Substitutions in an antibody Fv against ribosomal protein uS8

The starting design is an antibody Fv set against the loops and strands of small ribosomal subunit protein uS8 from Bradyrhizobium sp. Every structure and binding change here is a computational prediction, not an observation.

Target sequence: MSTHDPISDLITRIRNAQMRSKSKVTTPGSKMRASVLEVLKSEGYIRGYATLEHPSGRSEIEIELKYFDGEPVIREIERVSKPGRRVYTSVKNLPRVNNGLGISVLSTPKGIMADHSARDANVGGEVLFTVF

Starting design: VH: QVQLVQSGAEVKKPGSSVKVSCKASGYTIDKFSTSWVRQAPGQGLEYLGIIKLFFGSINYNEKFKGRVTITADKSTSTAYMELSSLRSEDTAVYYCARVLFNPRTGRYGMDVWGQGTMVTVSS VL: DVVMTQSPLSLPVTLGQPASISCRSSQSLLDSDGNNQLYWFQQRPGQSPRRLIYEVSNRASGVPDRFSGSGSGTDFTLKISRVEAEDVGVYYCMQLLERPKTFGQGTKLEIK

Backbone model:
């Protein structure tokens, strides 16, 4: 399993776990992954996450997935910017996902944040992925 | 503007069936859920079931399971509720409603309602 | 089935005075995310129901701030701080936690 794109790997792990109705899924630990998961948690798409340190020194993150009425809360989660084909946007050109019912997650100079937070902070950046 | 427009009033005989339509405009029906609720004259609201098109699932109130069928046609943006083996106590106004889902705030519920369809079952 | 019990079932109110409607569920409406799945709907005479309050206390778009909701677990309250003529109708609480989704009996609000 290639990790040339850790964000795509994370998204795929979440999507696959929800398709199987799992309550939890793990991913390798990293600062970037934790920052992305913090946005997903604060926007209500996951219940939470916690970093687990193994005796070997390896770090992993356990993600608590969120469901409502028997269905996953995350309906769609799609990679936008990829290694080899980065996607950037200004605040002015930042589109709304599903008429504002979803979000874009951006990497900005002020950190990783949702599109509405980027608008409030008046910053553009790299569009990492969308979620609905 | 988001709206739900239902088919017209129907008068039916006991033992027959009725199919009520609910046409959505101003949004994509396949990304939302549509629920059905009825109200007998002078009575309260009773939940019939929900079609969750995005997830490909349908849930029925067990009281009506076997008599109610909920379907949808994405190409016409229309949901349907069919009730079979009609009885006089099935006389009611039938409503469809869009179920809004907002995971940040937990805003679930029926945010847009159709105008209602009166179904009268003469015994 | 989760039973939703409203009180009172009939509520005559003097115009401009407050009104309070109680809703009790037969079991807790608290979900695993810490949210109570309790909703309020208003049905004016001859009209479809409309959503007033979602998840206990949040006003839906276009609902005046004289409407407020409170409560947790099994006991919930809808309040109208100053009743206006347009508030006449039937008010329903609804739970969305357990299948089948169920409504209270309704509370008919009338002007004295």
């Amino acid at each position: 399993m290639s990790t040339h794109d850790p964000i795509s790997d994370l998204i795929t792990r979440i999507r696959n776990a929800q398709m199987r109705s799992k309550s939890k899924v793990t991913t390798p630990g990293s600062k970037m992954r934790a920052s992305v998961l913090e946005v997903l948690k604060s926007e209500g798409y996951i219940r939470g996450y916690a970093t687990l340190e193994h005796p070997s020194g390896r770090s992993e993150i356990e993600i608590e997935l969120k469901y409502f009425d028997g269905e996953p809360v995350i309906r769609e989660i799609e990679r936008v910017s990829k290694p080899g084909r980065r996607v950037y946007t200004s605040v002015k050109n930042l589109p709304r996902v599903n008429n504002g019912l979803g979000i874009s997650v951006l990497s900005t100079p002020k950190g990783i944040m949702a599109d509405h937070s980027a608008r409030d902070a008046n910053v553009g950046g790299e569009v990492l992925f969308t979620v609905f | 503007q988001v709206q739900l427009v239902q088919s017209g009033a129907e008068v039916k005989k006991p033992g027959s069936s009725v199919k009520v339509s609910c046409k959505a405009s101003g949004y994509t029906i396949d990304k939302f859920s549509t629920s059905w609720v009825r109200q007998a004259p002078g009575q309260g609201l009773e939940y019939l079931g929900i079609i969750k098109l995005f997830f490909g699932s349908i849930n029925y109130n067990e009281k009506f399971k076997g008599r109610v069928t909920i379907t949808a046609d994405k190409s016409t943006s229309t949901a349907y509720m069919e009730l079979s083996s009609l009885r006089s106590e099935d006389t009611a106004v039938y409503y469809c409603a869009r179920v809004l889902f907002n995971p940040r705030t937990g805003r679930y519920g029926m945010d847009v309602w159709g105008q209602g369809t009166m179904v009268t079952v003469s015994s | 089935d989760v039973v939703m019990t409203q009180s009172p079932l009939s509520l005559p109110v003097t115009l401009g005075q407050p009104a309070s409607i109680s809703c009790r569920s037969s079991q807790s409406l608290l979900d695993s995310d810490g949210n109570n799945q309790l909703y309020w709907f208003q049905q004016r005479p001859g009209q479809s129901p409309r959503r007033l309050i979602y998840e206990v206390s949040n006003r839906a778009s276009g609902v005046p701030d004289r409407f407020s909701g409170s409560g947790s677990g099994t006991d919930f309250t809808l309040k109208i701080s100053r009743v206006e003529a347009e508030d006449v109708g039937v008010y329903y609480c609804m739970q969305l936690l357990e299948r089948p989704k169920t409504f209270g009996q309704g509370t008919k609000l009338e002007i004295k």

Numbering runs sequentially along each chain, not by an antibody scheme. Heavy-chain Lys31, Phe54 and Phe55 gather around target Arg75 and Glu76, while the third heavy-chain loop covers target Phe68 and Val73 and reaches Glu43. Heavy-chain Lys52 and light-chain Arg99 and Lys101 form salt bridges with target Asp69. Each step is compared with the baseline, the best design so far.

1. Does heavy-chain Asn102Val with light-chain Ser32Tyr leave binding intact? Result: yes, and predicted binding improves. Ser32 hydrogen-bonds to target Arg47, whereas the longer tyrosine lies against that arginine and hydrogen-bonds to target Glu64. Val102 grazes target Leu101, where asparagine has no lasting contact. Either substitution could be responsible, and both enter the baseline.

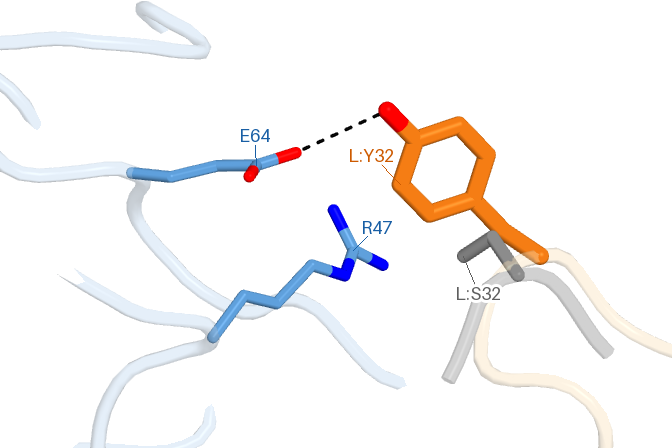
Light-chain Ser32Tyr with target Arg47 and Glu64, showing the old side chain in gray, the new in orange and target residues in blue. Here and below, any dashes link polar atoms that lie close in one sampled model; the text follows the consensus of the predictions, so the two can differ.

2. Is heavy-chain Phe54Ala with light-chain Tyr39Ile a help, a hindrance or neither? Result: neither, by prediction, so the baseline stays. Alanine keeps phenylalanine's contact with target Arg75 but loses Glu76, and neither residue at light-chain 39 steadily touches the target. The Phe54 ring seems to contribute little.

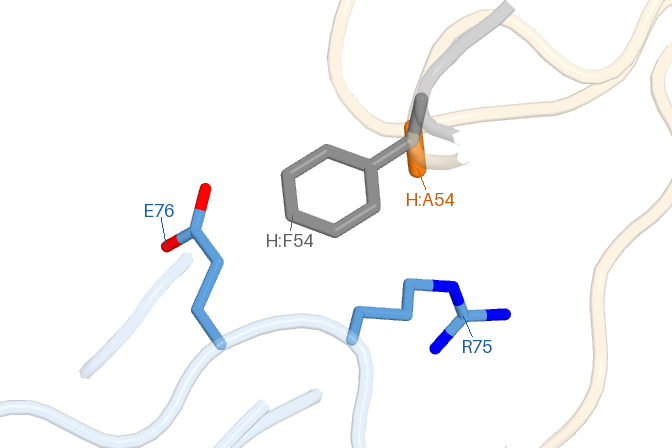
Heavy-chain Phe54Ala with target Arg75 and Glu76.

3. Would heavy-chain Lys31Phe/Phe54Trp hold the target more firmly? Result: yes, more firmly in the model. Position 31 gives up a salt bridge to target Glu76, rests against Asn98 and Leu101 as well as Phe132, and hydrogen-bonds through its backbone to Arg75. Trp54 keeps the old packing, reaches target Phe132 and hydrogen-bonds to the Arg75 backbone. Better coverage of this partly hydrophobic patch may explain the gain, and both substitutions carry forward.

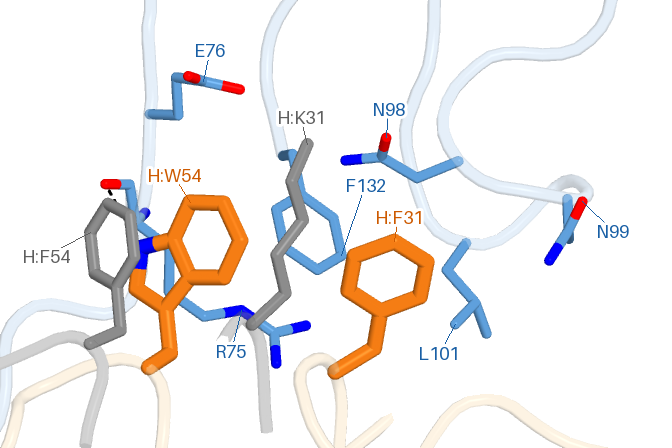
Heavy-chain Lys31Phe/Phe54Trp with target Arg75, Glu76, Asn98, Leu101 and Phe132.

4. What should we expect from heavy-chain Phe31Asp with light-chain Tyr32Val? Result: predicted binding is comparable, and the baseline is unchanged. Aspartate loses the packing against target Asn98 but retains Leu101, Phe132 and the backbone bond to Arg75. Valine only brushes target Arg47, where tyrosine lies against it. Apparently neither ring is indispensable.

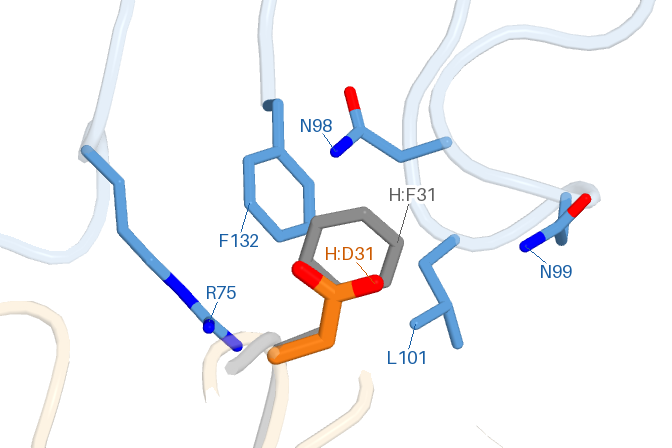
Heavy-chain Phe31Asp with target Arg75, Asn98, Leu101 and Phe132.

5. Can heavy-chain Phe55Tyr/Tyr108Trp out-bind the baseline? Result: no, the prediction is a tie, and neither is kept. Tyr55 preserves the packing against target Glu71, Pro72 and Arg75, adding a hydrogen bond to the Pro72 backbone. Trp108 meets target Phe68 as tyrosine does. The new rings seem to do much the same work as the old.

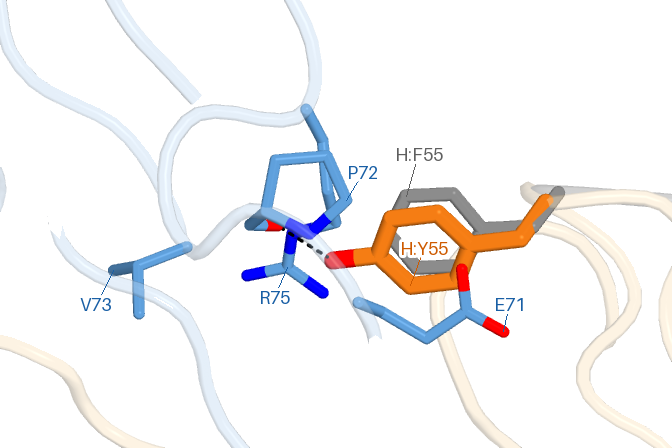
Heavy-chain Phe55Tyr with target Glu71, Pro72, Val73 and Arg75.

6. Does heavy-chain Trp54Phe with light-chain Arg99Thr preserve binding? Result: no, predicted binding is severely impaired, and the pair is dropped. Threonine loses arginine's salt bridge and hydrogen bond to target Asp69. Phenylalanine still touches target Arg75 but, lacking a ring NH, cannot bond to its backbone, and it loses Glu76 and Phe132. Either set of losses could dominate.

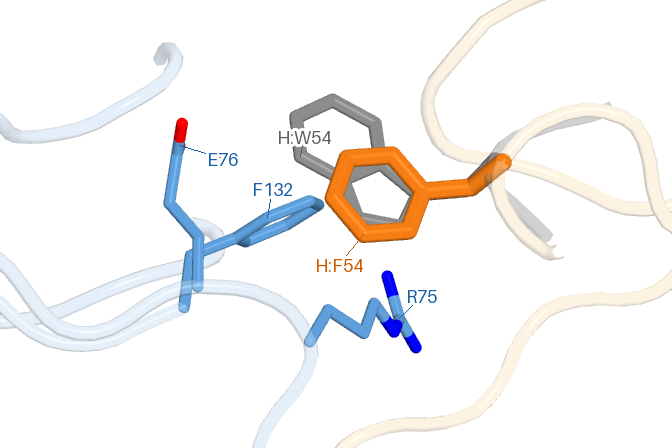
Heavy-chain Trp54Phe with target Arg75, Glu76 and Phe132.

7. What is your verdict on heavy-chain Phe31Lys alone: help, hindrance or neither? Result: a predicted hindrance, so Phe31 stays. Lysine regains the salt bridge to target Glu76 but loses Leu101, and heavy-chain Trp54 parts from target Phe132. Since phenylalanine and aspartate both reach Leu101, that packing may matter more than the charge pair.

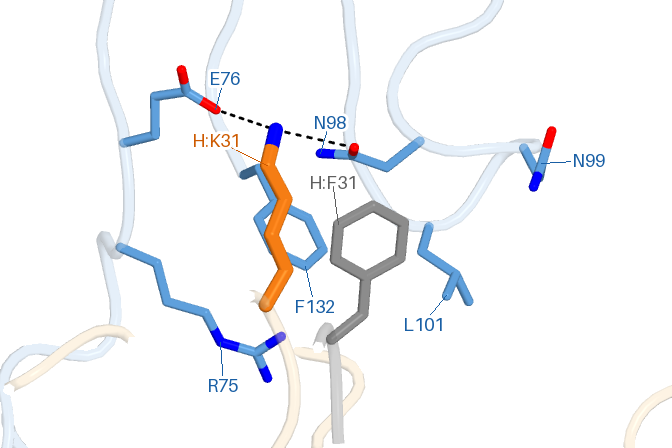
Heavy-chain Phe31Lys with target Arg75, Glu76, Asn98, Leu101 and Phe132.

8. With heavy-chain Leu100Thr, would the Fv grip more firmly? Result: yes, the computed grip is firmer, and Thr100 joins the baseline. Neither residue has a persistent target contact, so the contacts do not explain the gain.

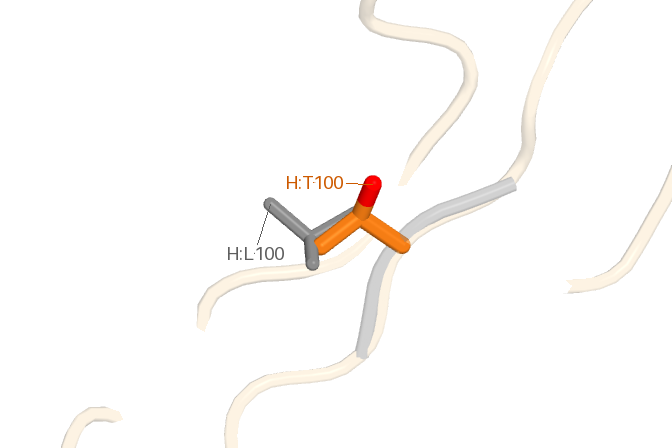
Heavy-chain Leu100Thr, with no target residue near enough to draw.

9. How should heavy-chain Phe101Trp compare with the baseline? Result: binding is expected to weaken, so Phe101 remains. Phenylalanine sits against target Phe68 and Val73. Tryptophan keeps Phe68, exchanges Val73 for Asp69 and gains a backbone bond to Arg75. Meanwhile heavy-chain Trp54 loses its bond to target Arg75 and its contact with Glu76, suggesting that the bulkier ring disturbs the neighboring fit.

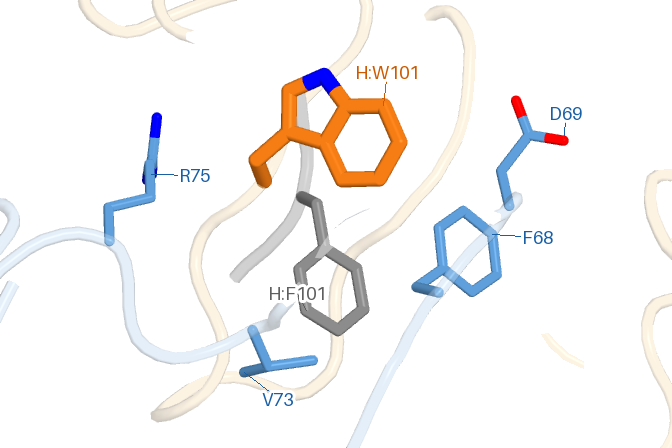
Heavy-chain Phe101Trp with target Phe68, Asp69, Val73 and Arg75.

10. Can heavy-chain Phe32Trp/Pro103Tyr beat the baseline? Result: no, it falls far short in predicted binding and is discarded. Position 32 touches target Leu101 either way. Tyr103 leaves proline's place against target Gly44 and Tyr45 for Lys66 and Phe68, and heavy-chain Arg104 loses its backbone bond and packing with target Glu43. Proline's compact, rigid ring may position this loop, though its effect is not isolated.

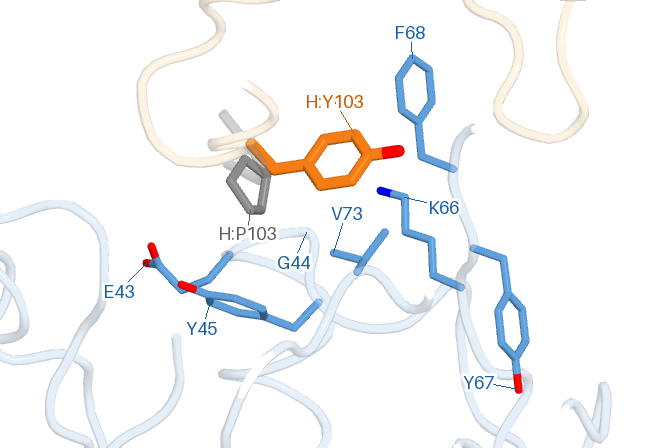
Heavy-chain Pro103Tyr with target Glu43, Gly44, Tyr45, Lys66, Phe68 and Val73.

11. With heavy-chain Thr100 now in place, does heavy-chain Phe31Lys leave binding intact? Result: no, predicted binding drops sharply, and the baseline stands. Lysine again gains target Glu76 and loses Leu101, while heavy-chain Trp54 loses target Phe132. This time position 31 also loses its backbone bond to target Arg75 and its packing against Asn98, which may explain the larger penalty.

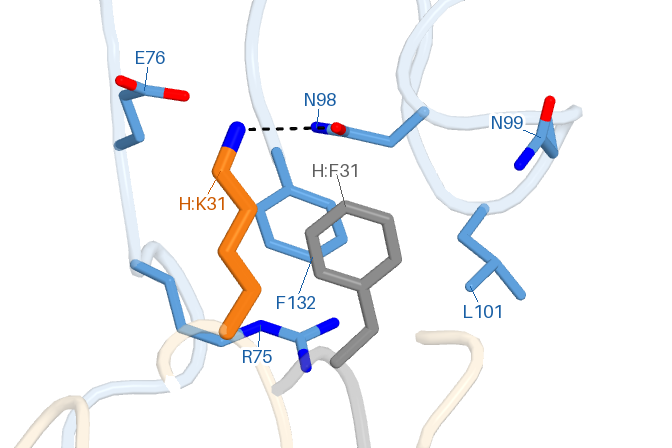
Heavy-chain Phe31Lys with target Arg75, Glu76, Asn98, Leu101 and Phe132.

12. Does heavy-chain Trp54Leu/Thr100Asp help, hinder or do neither? Result: it greatly hinders modelled binding and is set aside. Of tryptophan's contacts, leucine retains only the packing against target Arg75, and heavy-chain Phe31 slips off target Asn98 and Leu101. Asp100 forms a salt bridge to target Arg75 that threonine lacks, yet a new charge pair evidently guarantees no gain. Either substitution may contribute to the loss.

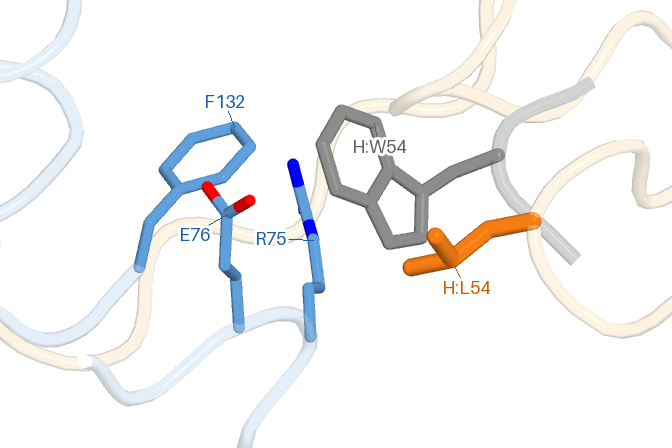
Heavy-chain Trp54Leu with target Arg75, Glu76 and Phe132.

13. Would heavy-chain Trp54Tyr with light-chain Gln37Phe hold on more firmly? Result: no, less firmly by prediction, so neither carries forward. Tyrosine covers target Arg75, Glu76 and Phe132 as tryptophan does, but hydrogen-bonds to Glu76 instead of the Arg75 backbone. Phe37 turns glutamine's glancing contact with target Phe68 into packing. The lost backbone bond may matter, although the light-chain ring could also be responsible.

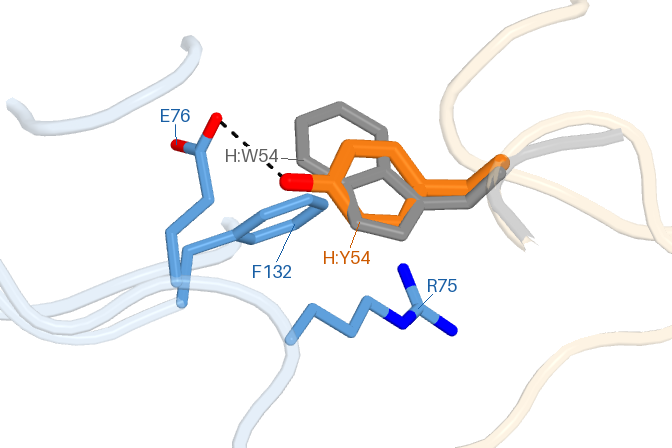
Heavy-chain Trp54Tyr with target Arg75, Glu76 and Phe132.

14. What do you expect of heavy-chain Phe101Ile with light-chain Lys101Arg? Result: computed binding is impaired, and the baseline holds. Arginine preserves lysine's salt bridge to target Asp69. Isoleucine gives up target Phe68 and Val73 and merely skims Arg75, while heavy-chain Arg107 comes near the similarly charged target Lys66. Lost aromatic packing is a plausible, unproven cause.

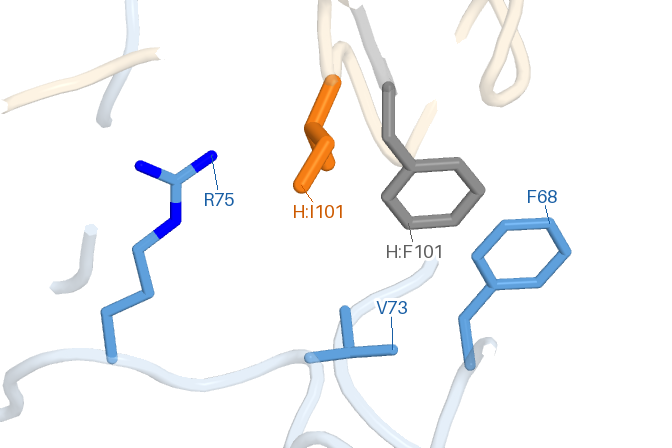
Heavy-chain Phe101Ile with target Phe68, Val73 and Arg75.

15. Can heavy-chain Phe55Asn/Ser57Tyr out-bind the baseline? Result: no, predicted binding is far weaker, and neither is kept. Phenylalanine's packing against target Glu71, Pro72 and Arg75 disappears, as does serine's hydrogen bond to Glu71, which both replacements scarcely reach. Heavy-chain Phe31 and Lys52 also lose contacts, so the pair probably unsettles the wider interface.

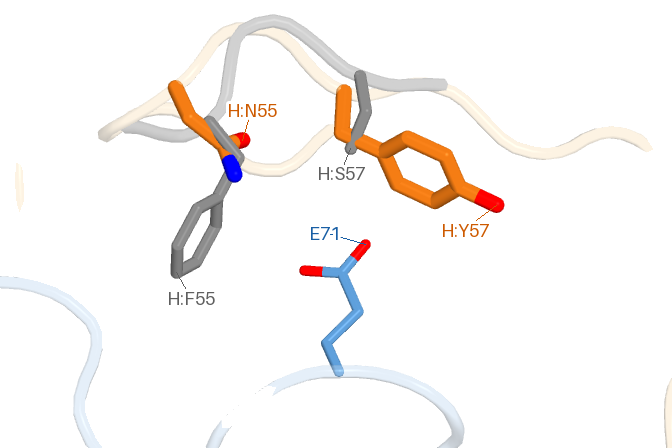
Heavy-chain Phe55Asn/Ser57Tyr with target Glu71, the old binder overlaid on the new pose.

The best design is the baseline from step 8, carrying heavy-chain Lys31Phe/Phe54Trp/Leu100Thr/Asn102Val and light-chain Ser32Tyr. It is predicted to bind far better than the starting design, with a confidently modelled interface.

Final design: VH: QVQLVQSGAEVKKPGSSVKVSCKASGYTIDFFSTSWVRQAPGQGLEYLGIIKLWFGSINYNEKFKGRVTITADKSTSTAYMELSSLRSEDTAVYYCARVTFVPRTGRYGMDVWGQGTMVTVSS VL: DVVMTQSPLSLPVTLGQPASISCRSSQSLLDYDGNNQLYWFQQRPGQSPRRLIYEVSNRASGVPDRFSGSGSGTDFTLKISRVEAEDVGVYYCMQLLERPKTFGQGTKLEIK

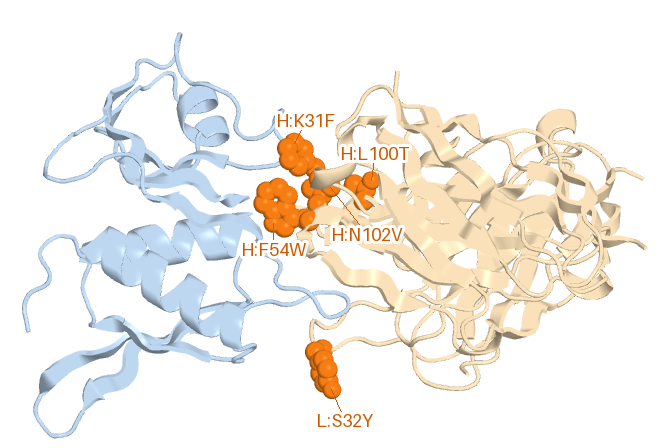
The final complex, with the target pale blue, the binder pale orange and side chains that differ from the start as orange spheres.

What, then, does this target want? Around target Arg75, Leu101 and Phe132, the predictions favor close packing and backbone hydrogen bonds. That means phenylalanine at heavy-chain 31, where aspartate also seems tolerated, and tryptophan at heavy-chain 54, though that position is only ever changed alongside another. Target Phe68 and Val73 suit phenylalanine at heavy-chain 101, and threonine is favored over leucine at heavy-chain 100 for reasons the contacts leave open.

Paired substitutions suggest keeping an aromatic ring at heavy-chain 55, a small hydrogen-bonding residue at 57 and proline at 103, along with the positive charges around target Asp69. The predictions discourage lysine at heavy-chain 31, tryptophan at heavy-chain 101, and giving up established packing for a new salt bridge.